Researcher: The target is a filamentous hemagglutinin N-terminal domain-containing protein from Pseudomonadota.

Target sequence: MNTRFNKRIIALLVSTAITAPTLGGELPGGATVAAGNVSIGGNGNAMTVTQKSNTAIVNWNSFSVGQGQSVNFIQPSSSSAILNRVTGSTRSTIAGAVTGNGQVYLINPNGLC

Starting minibinder: DKKKMKEDLVLIGAGEDDPEKDKKLREYLTKKLRKRGYEPEIHIRGAGKNYEKILENPEEILEEIDEFMKEQ

A model of the two together, with the target as the first chain:
Amino acid sequence: MNTRFNKRIIALLVSTAITAPTLGGELPGGATVAAGNVSIGGNGNAMTVTQKSNTAIVNWNSFSVGQGQSVNFIQPSSSSAILNRVTGSTRSTIAGAVTGNGQVYLINPNGLC
Amino acid sequence: DKKKMKEDLVLIGAGEDDPEKDKKLREYLTKKLRKRGYEPEIHIRGAGKNYEKILENPEEILEEIDEFMKEQ
């Protein structure tokens, strides 16, 4: 218990795929907002993570971005930061695009390729 | 054979890829995480304009990484 993480309304929006052809078929999944104010949207090829707080932490069961797919982090300022933590057992493969307008961290104890 | 790593860290920003800045930031974060007892493998993409901001105040993110790793 460290209580310095502000009490926040945690909004989890799972990206829903509109069935369309994809080239690699993997986007991050199983998100839980652990700190901050974050909503997740998009479609089966492009995920948008909208961060309203200056800092945020999101736990993911898996975090991979397939070829032809994207994850875009929209953040309040260039000094904003988000820590993405993989809590599941899969390795992260970042073959597609991950973008943001601040600092975007991904940590995966299972490794990254 | 050495332990490959305790964790991977990817830093992603909105800037262009800059191999020289990416290398400097990777070495810095690696050094900081090693002092905390990790053996990280750092991947940097698009640090660009964020390079200097990250170096100004890395301690908050390093603390969060440390706390996360203790839970593993």

Modeller: The structures and effects discussed here come from a structural model, so they are plausible predictions that no measurement has verified.

Researcher: What does L9K+E64L do to the binder?

Modeller: Predicted affinity decreases. In the starting design, Leu9 on the first strand rests against the target's Tyr105, and Glu64 on the second helix against its Ile57. The mutant cannot be placed reliably, so its contacts are unknown. A charged lysine may suit the aromatic ring less than leucine does, but either swap could be responsible.

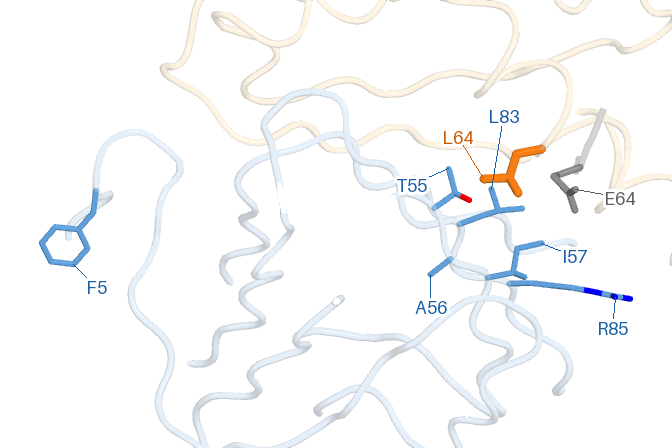
E64L near the target's Ile57, Leu83 and Arg85, with the old side chain gray, the new one orange and target residues blue. Only one of the repeated predictions is pictured each time, with dashes for its possible hydrogen bonds; the text goes by what most predictions agree on, which may be fewer bonds.

Researcher: And E64M?

Modeller: Computed binding is essentially unchanged. Binder position 64 trades the target's Ile57 for Thr55, Ala81 and Leu83. As the binder shifts, its Phe68 reaches the target's Leu83 but leaves Pro109, and its Ile65 loses Ile107. Gains and losses seem to cancel, and the starting design remains the incumbent.

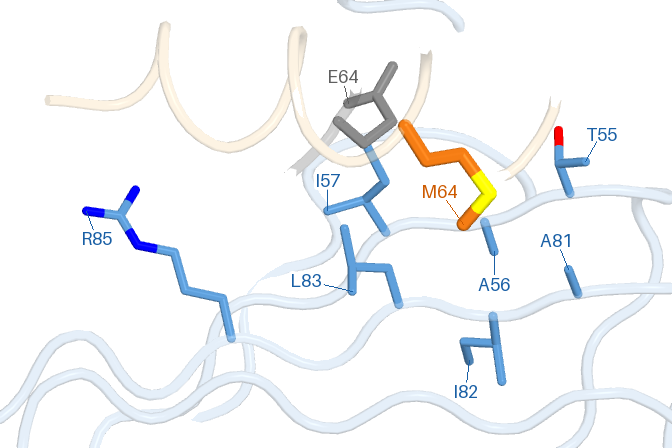
E64M beside the target's Thr55, Ile57, Ala81 and Leu83.

Researcher: What about F68L?

Modeller: The predicted effect is negative. Phe68, on the binder's second helix, lies against the target's Arg85, Ile107 and Pro109. With leucine, no dependable arrangement emerges. A smaller side chain without a flat ring probably covers that patch less well.

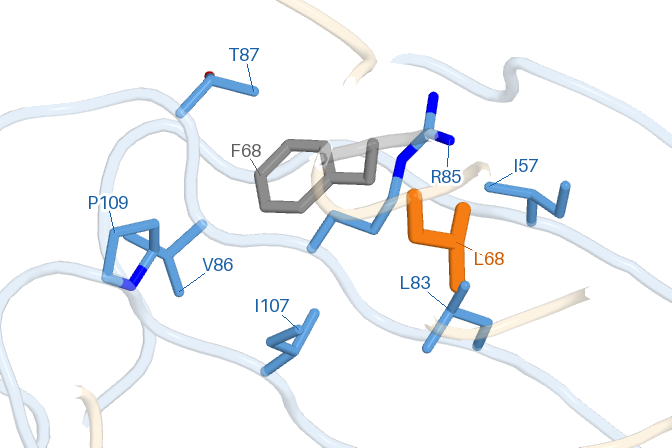
F68L overlaid on the earlier complex, with the target's Arg85, Ile107 and Pro109.

Researcher: How does K53L+E64K fare?

Modeller: It is predicted to diminish binding. Both sites are on the binder's second helix, where Lys53 hydrogen-bonds to the target's Ser78 and Glu64 touches its Ile57. Leucine's side chain cannot make that bond, and Lys64 would bring positive charge near the target's Arg85. Either might matter, but the mutant's placement is too uncertain to tell.

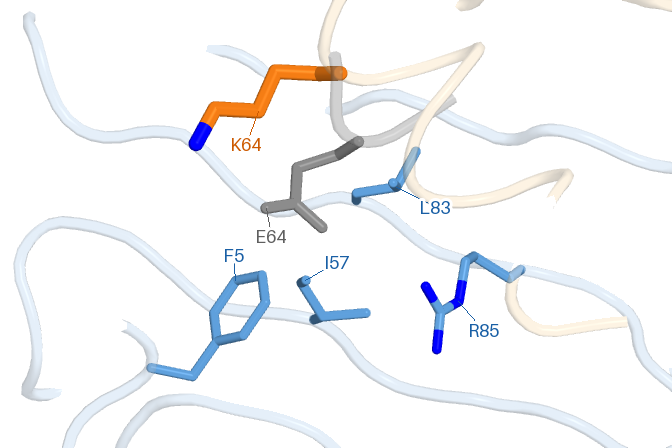
E64K overlaid on the earlier complex, near the target's Ile57 and Arg85.

Researcher: What happens with A14P+M69Y?

Modeller: Predicted affinity increases, making this the incumbent. In the loop after the binder's first strand, Pro14 keeps alanine's contact with the target's Asn101. On the second helix, Tyr69 meets the target's Pro109, whereas methionine touched Ile107. The binder's Leu11 also gains the target's Gln103, and its Ile65 takes over Leu83 from Ile61. Proline may stiffen the loop, and aromatic rings often stack well on prolines, but the credit cannot be divided.

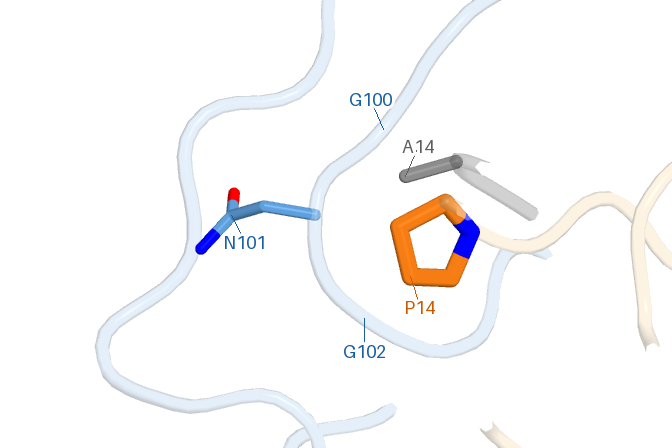
A14P beside the target's Gly100, Asn101 and Gly102.

Researcher: What does D8I do on that background?

Modeller: The predicted effect is neutral, so the incumbent stays. Asp8, on the binder's first strand, touches the target's Gly111 and Leu112 and hydrogen-bonds to the Leu112 backbone. Isoleucine keeps both neighbours but gives up that bond, and the binder moves. Nonpolar contact may make up for the lost polar one.

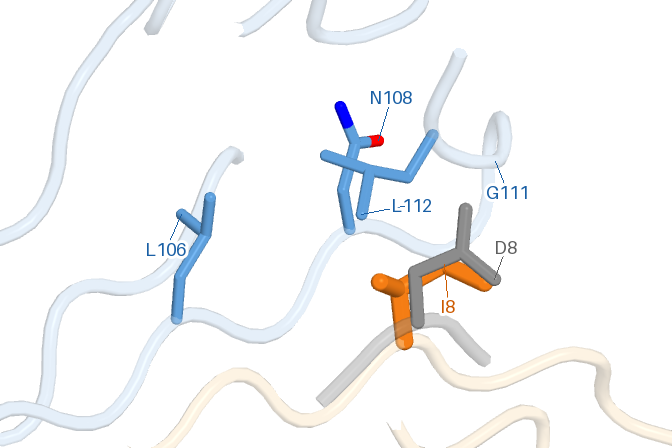
D8I near the target's Gly111 and Leu112, with the old binder overlaid on the new complex.

Researcher: And D8I+K49N?

Modeller: Computed binding again stays about level. Ile8 makes the same exchange at the target's Gly111 and Leu112. Position 49, in a binder loop, has no lasting target contact as lysine or asparagine. Neither swap is kept.

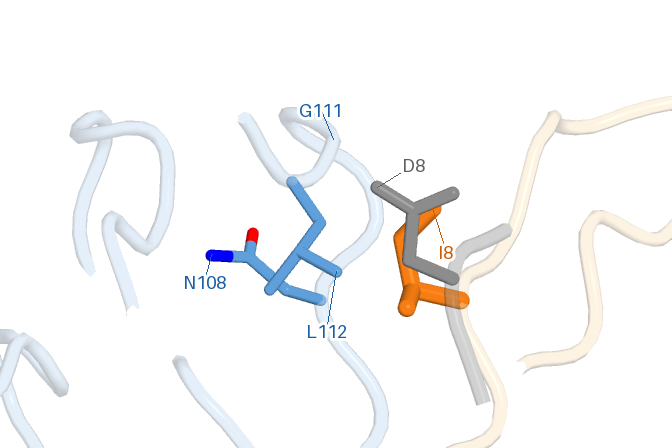
D8I near the target's Asn108, Gly111 and Leu112, with the old binder overlaid on the new complex.

Researcher: What about D8I+F68W?

Modeller: Computed binding goes up sharply, and this becomes the incumbent. Trp68 retains the target's Arg85, Ile107 and Pro109, and exchanges Thr87 for Val86. The binder's first strand also slips along the target by one residue. Its Leu9 replaces Val10 as backbone partner of the target's Leu106, and its Leu11 now pairs with Val104. Binder position 8 moves from the target's Gly111 and Leu112 to Ile107, while binder Glu7 bonds to the Leu112 backbone.

Since D8I alone was neutral, the tryptophan seems decisive, perhaps because its broader ring covers the patch better. It may still need Ile8, as F68W is never tried alone.

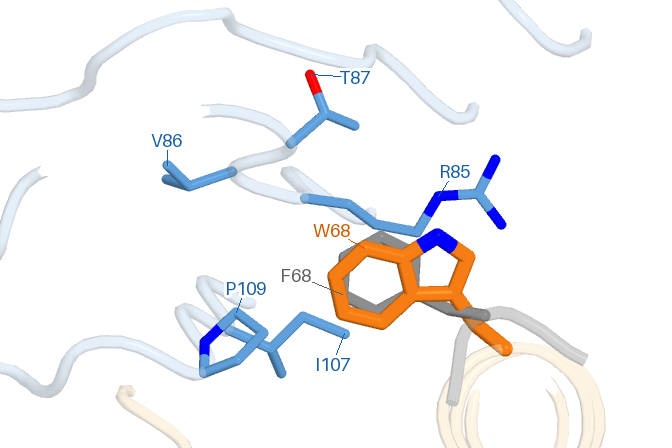
F68W against the target's Arg85, Val86, Ile107 and Pro109.

Researcher: What does K49N do now?

Modeller: Predicted affinity decreases steeply. Neither side chain at this loop site holds onto the target, yet the binder shifts. Its Asn50 loses a hydrogen bond to the target's Ser78, its Trp68 leaves Val86, and its His43 picks up Leu112. The swap made no difference alongside D8I earlier, so any effect seems indirect and dependent on the background.

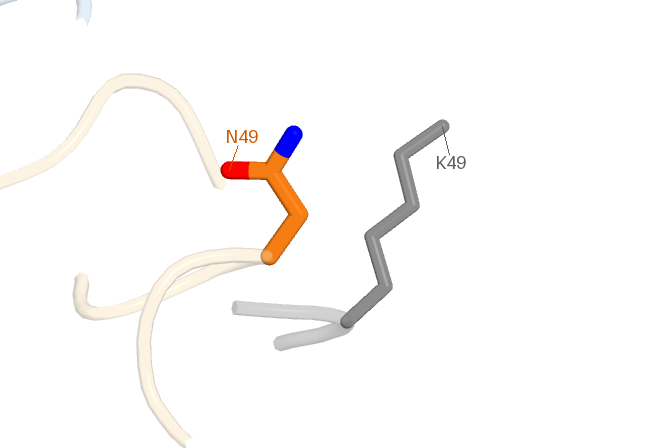
K49N, with the old binder overlaid on the new complex and no target residue close enough to draw.

Researcher: And L11F?

Modeller: The predicted effect is strongly negative. Leu11, on the binder's first strand, nestles against the target's Val98 and Val104 and pairs with the Val104 backbone. Phenylalanine only grazes the target's Gln103, Val104 and Tyr105, and the binder's Ile8 and Ile65 lose Ile107 and Leu83 respectively. The rigid ring apparently fits the valine patch poorly.

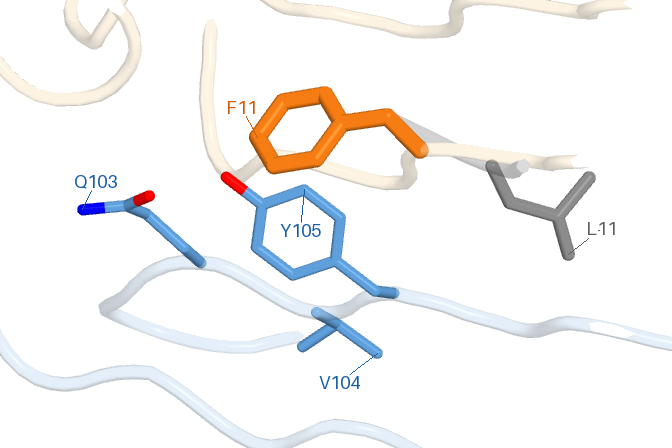
L11F near the target's Gln103, Val104 and Tyr105, with the old binder overlaid on the new complex.

Researcher: How about L11F+W68F?

Modeller: Computed binding goes down a long way. Phe11 leaves the target's valines for Gln103 and Tyr105, while Phe68 touches Thr87 in place of Val86. The binder's strand slips back to its earlier alignment, with Val10 opposite the target's Leu106. L11F is already very costly alone, so the tryptophan's share cannot be judged.

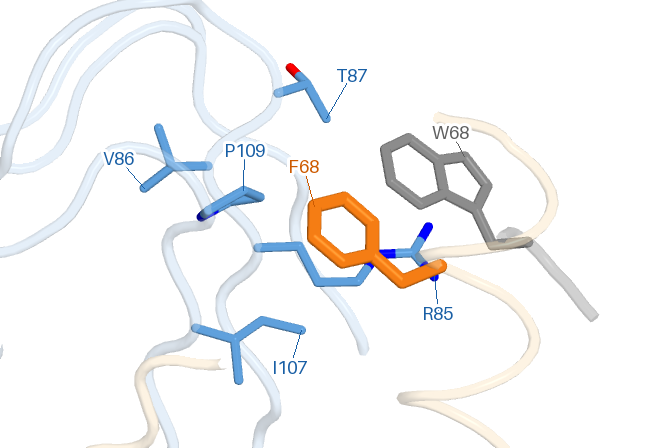
W68F among the target's Arg85, Val86, Thr87, Ile107 and Pro109, with the old binder overlaid on the new complex.

Researcher: What comes of E7P+E64A?

Modeller: The pair is predicted to diminish binding greatly. Binder Glu7 touches the target's Leu112 and bonds to its backbone, whereas Pro7 makes no lasting contact. Binder position 64 goes from resting on the target's Ile57 to brushing Leu83. Proline is ill suited to a strand and alanine has little reach, so both could contribute.

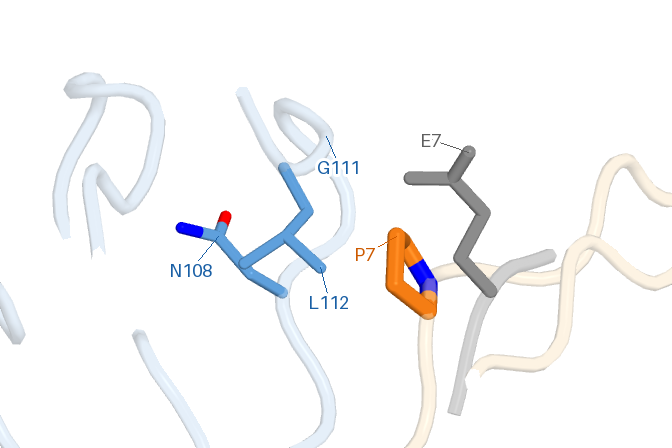
E7P near the target's Asn108, Gly111 and Leu112.

Researcher: And E7R+I12T?

Modeller: There is a large decrease in predicted affinity. Arg7 loses glutamate's hold on the target's Leu112 and only skims Asn108, Pro109 and Gly111. Further along the binder's strand, position 12 makes marginal contact around the target's Gly102 with either side chain. The lost hydrogen bond is a plausible cause, though threonine's part is unresolved.

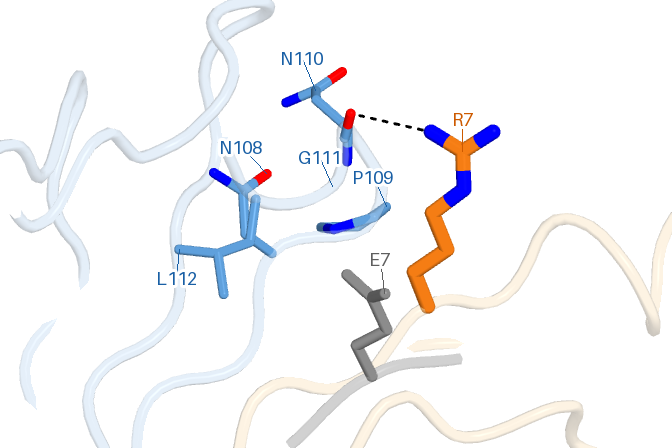
E7R beside the target's Asn108, Pro109, Gly111 and Leu112.

Researcher: What does P58E+E60P do?

Modeller: Computed binding goes down markedly. On the binder's second helix, Pro58 lightly touches the target's Gln103 and Tyr105, and Glu60 its Thr55. Neither replacement keeps a stable contact, and the binder's Glu7 and Ile8 lose the target's Leu112 and Ile107. A proline further into the helix could distort it, but the glutamate may also be unwelcome.

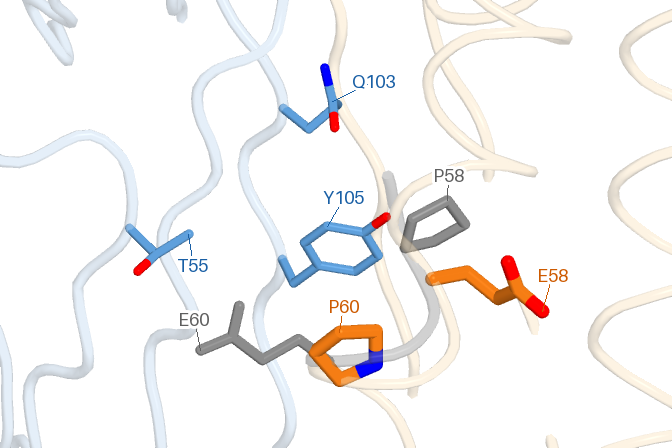
P58E and E60P near the target's Thr55, Gln103 and Tyr105.

Researcher: And P58V?

Modeller: It is predicted to boost binding, and becomes the incumbent. Val58 just brushes the target's Tyr105, where proline brushed both Tyr105 and Gln103, so contacts don't explain the gain. Valine may let the binder's helix settle better while keeping the site nonpolar.

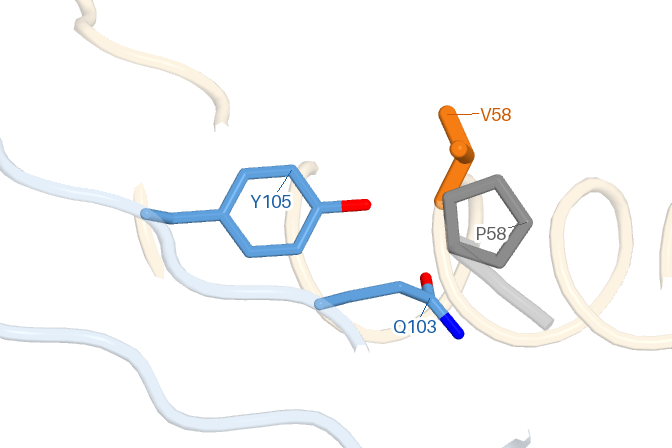
P58V beside the target's Gln103 and Tyr105.

Researcher: What about L11M?

Modeller: Predicted affinity decreases substantially. Met11 lies on the target's Tyr105, abandoning leucine's contacts with Val98 and Val104 and the backbone bond to Val104. The binder's Ile8 returns to the target's Gly111 and Leu112, suggesting that the strand has slipped back. With phenylalanine also disfavored, leucine's particular shape seems to matter beyond being hydrophobic.

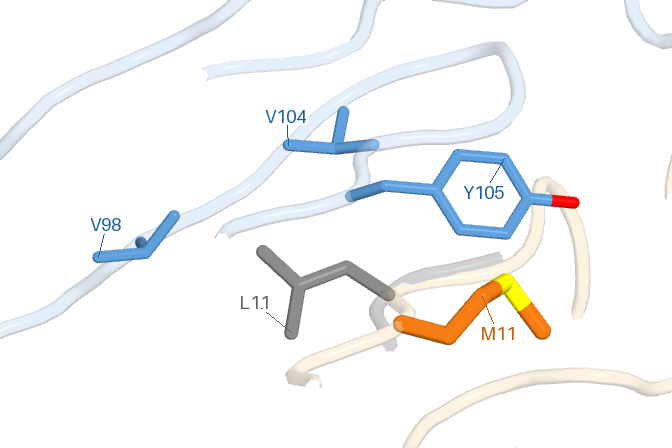
L11M with the target's Val98, Val104 and Tyr105.

Researcher: How does D22N+R45K do?

Modeller: The predicted effect is heavily negative. Position 22 is on the binder's first helix and 45 in a loop, and neither engages the target steadily before or after. Even so, the binder moves, its Glu7 losing the target's Leu112 and its Asn50 losing Ser78. The sites' own contacts offer no explanation, though they might support the binder's fold.

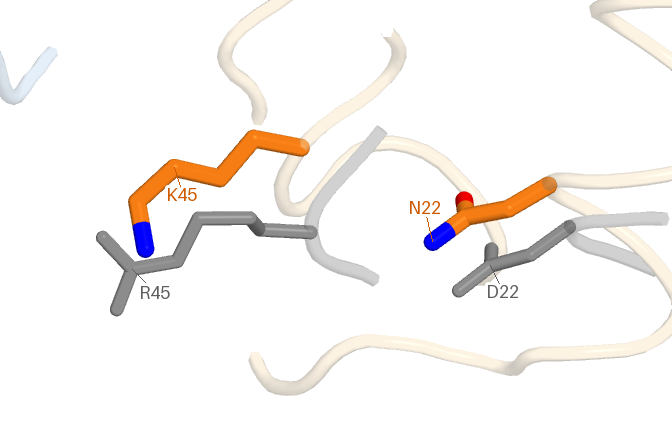
D22N and R45K, with the old binder overlaid on the new complex and no target residue close enough to draw.

Researcher: And L11M+K49N?

Modeller: Computed binding goes down, so the incumbent stays. Met11 again leaves the target's valines, this time for Gln103 and Tyr105, and the binder's Glu7 and Ile8 lose Leu112 and Ile107. Binder position 49 still has no steady partner. Why the drop is milder than with L11M alone is unclear from the contacts.

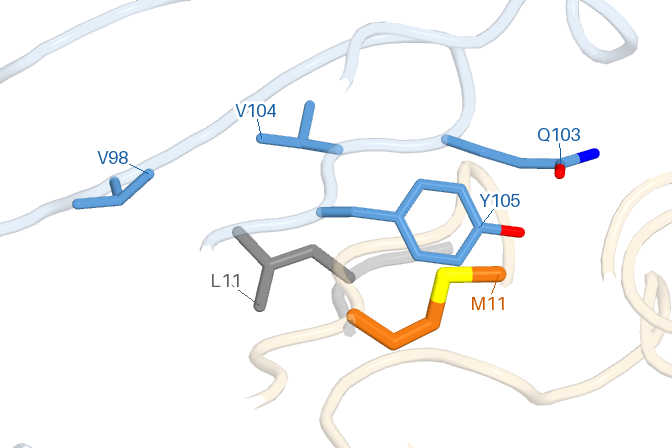
L11M near the target's Val98, Gln103, Val104 and Tyr105.

Researcher: Which design comes out best overall?

Modeller: The one carrying D8I+A14P+P58V+F68W+M69Y. Its predicted affinity is far above that of the start, and its interface is modelled with confidence.

Final sequence: DKKKMKEILVLIGPGEDDPEKDKKLREYLTKKLRKRGYEPEIHIRGAGKNYEKILENVEEILEEIDEWYKEQ

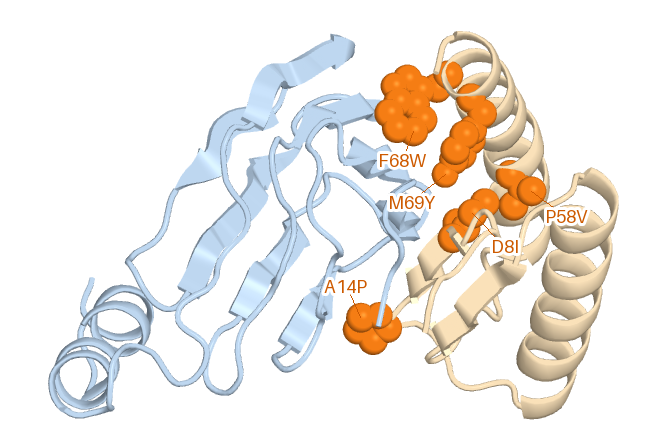
The whole final complex, with the target pale blue, the binder pale orange and side chains that differ from the start as orange spheres.

Researcher: So what does this target want from a binder?

Modeller: The predictions favor a strand paired with the target's backbone at Gly102, Val104 and Leu106, through binder Gly13, Leu11 and Leu9. Along it, they favor leucine at 11 against the target's Val98 and Val104, a nonpolar residue at 8 against Ile107, and glutamate at 7 bonding to the Leu112 backbone.

They also favor a helix alongside, with binder Ile61 and Ile65 covering the target's Leu83, Tyr105 and Ile107. The binder does best with a large aromatic, tryptophan, at 68 over the target's Arg85, Val86, Ile107 and Pro109, and with valine rather than proline at 58. Its Pro14 and Tyr69 are supported only as a pair. On the polar side, binder Asn50 and Asn57 hydrogen-bond to the target's Ser78 and Ser79.

The predictions argue against leucine at binder position 68, phenylalanine or methionine at 11 and, less certainly, replacing Glu7 or putting proline at 60. Even mild swaps away from the interface, such as K49N or D22N+R45K, can shift the binder and sharply lower computed binding.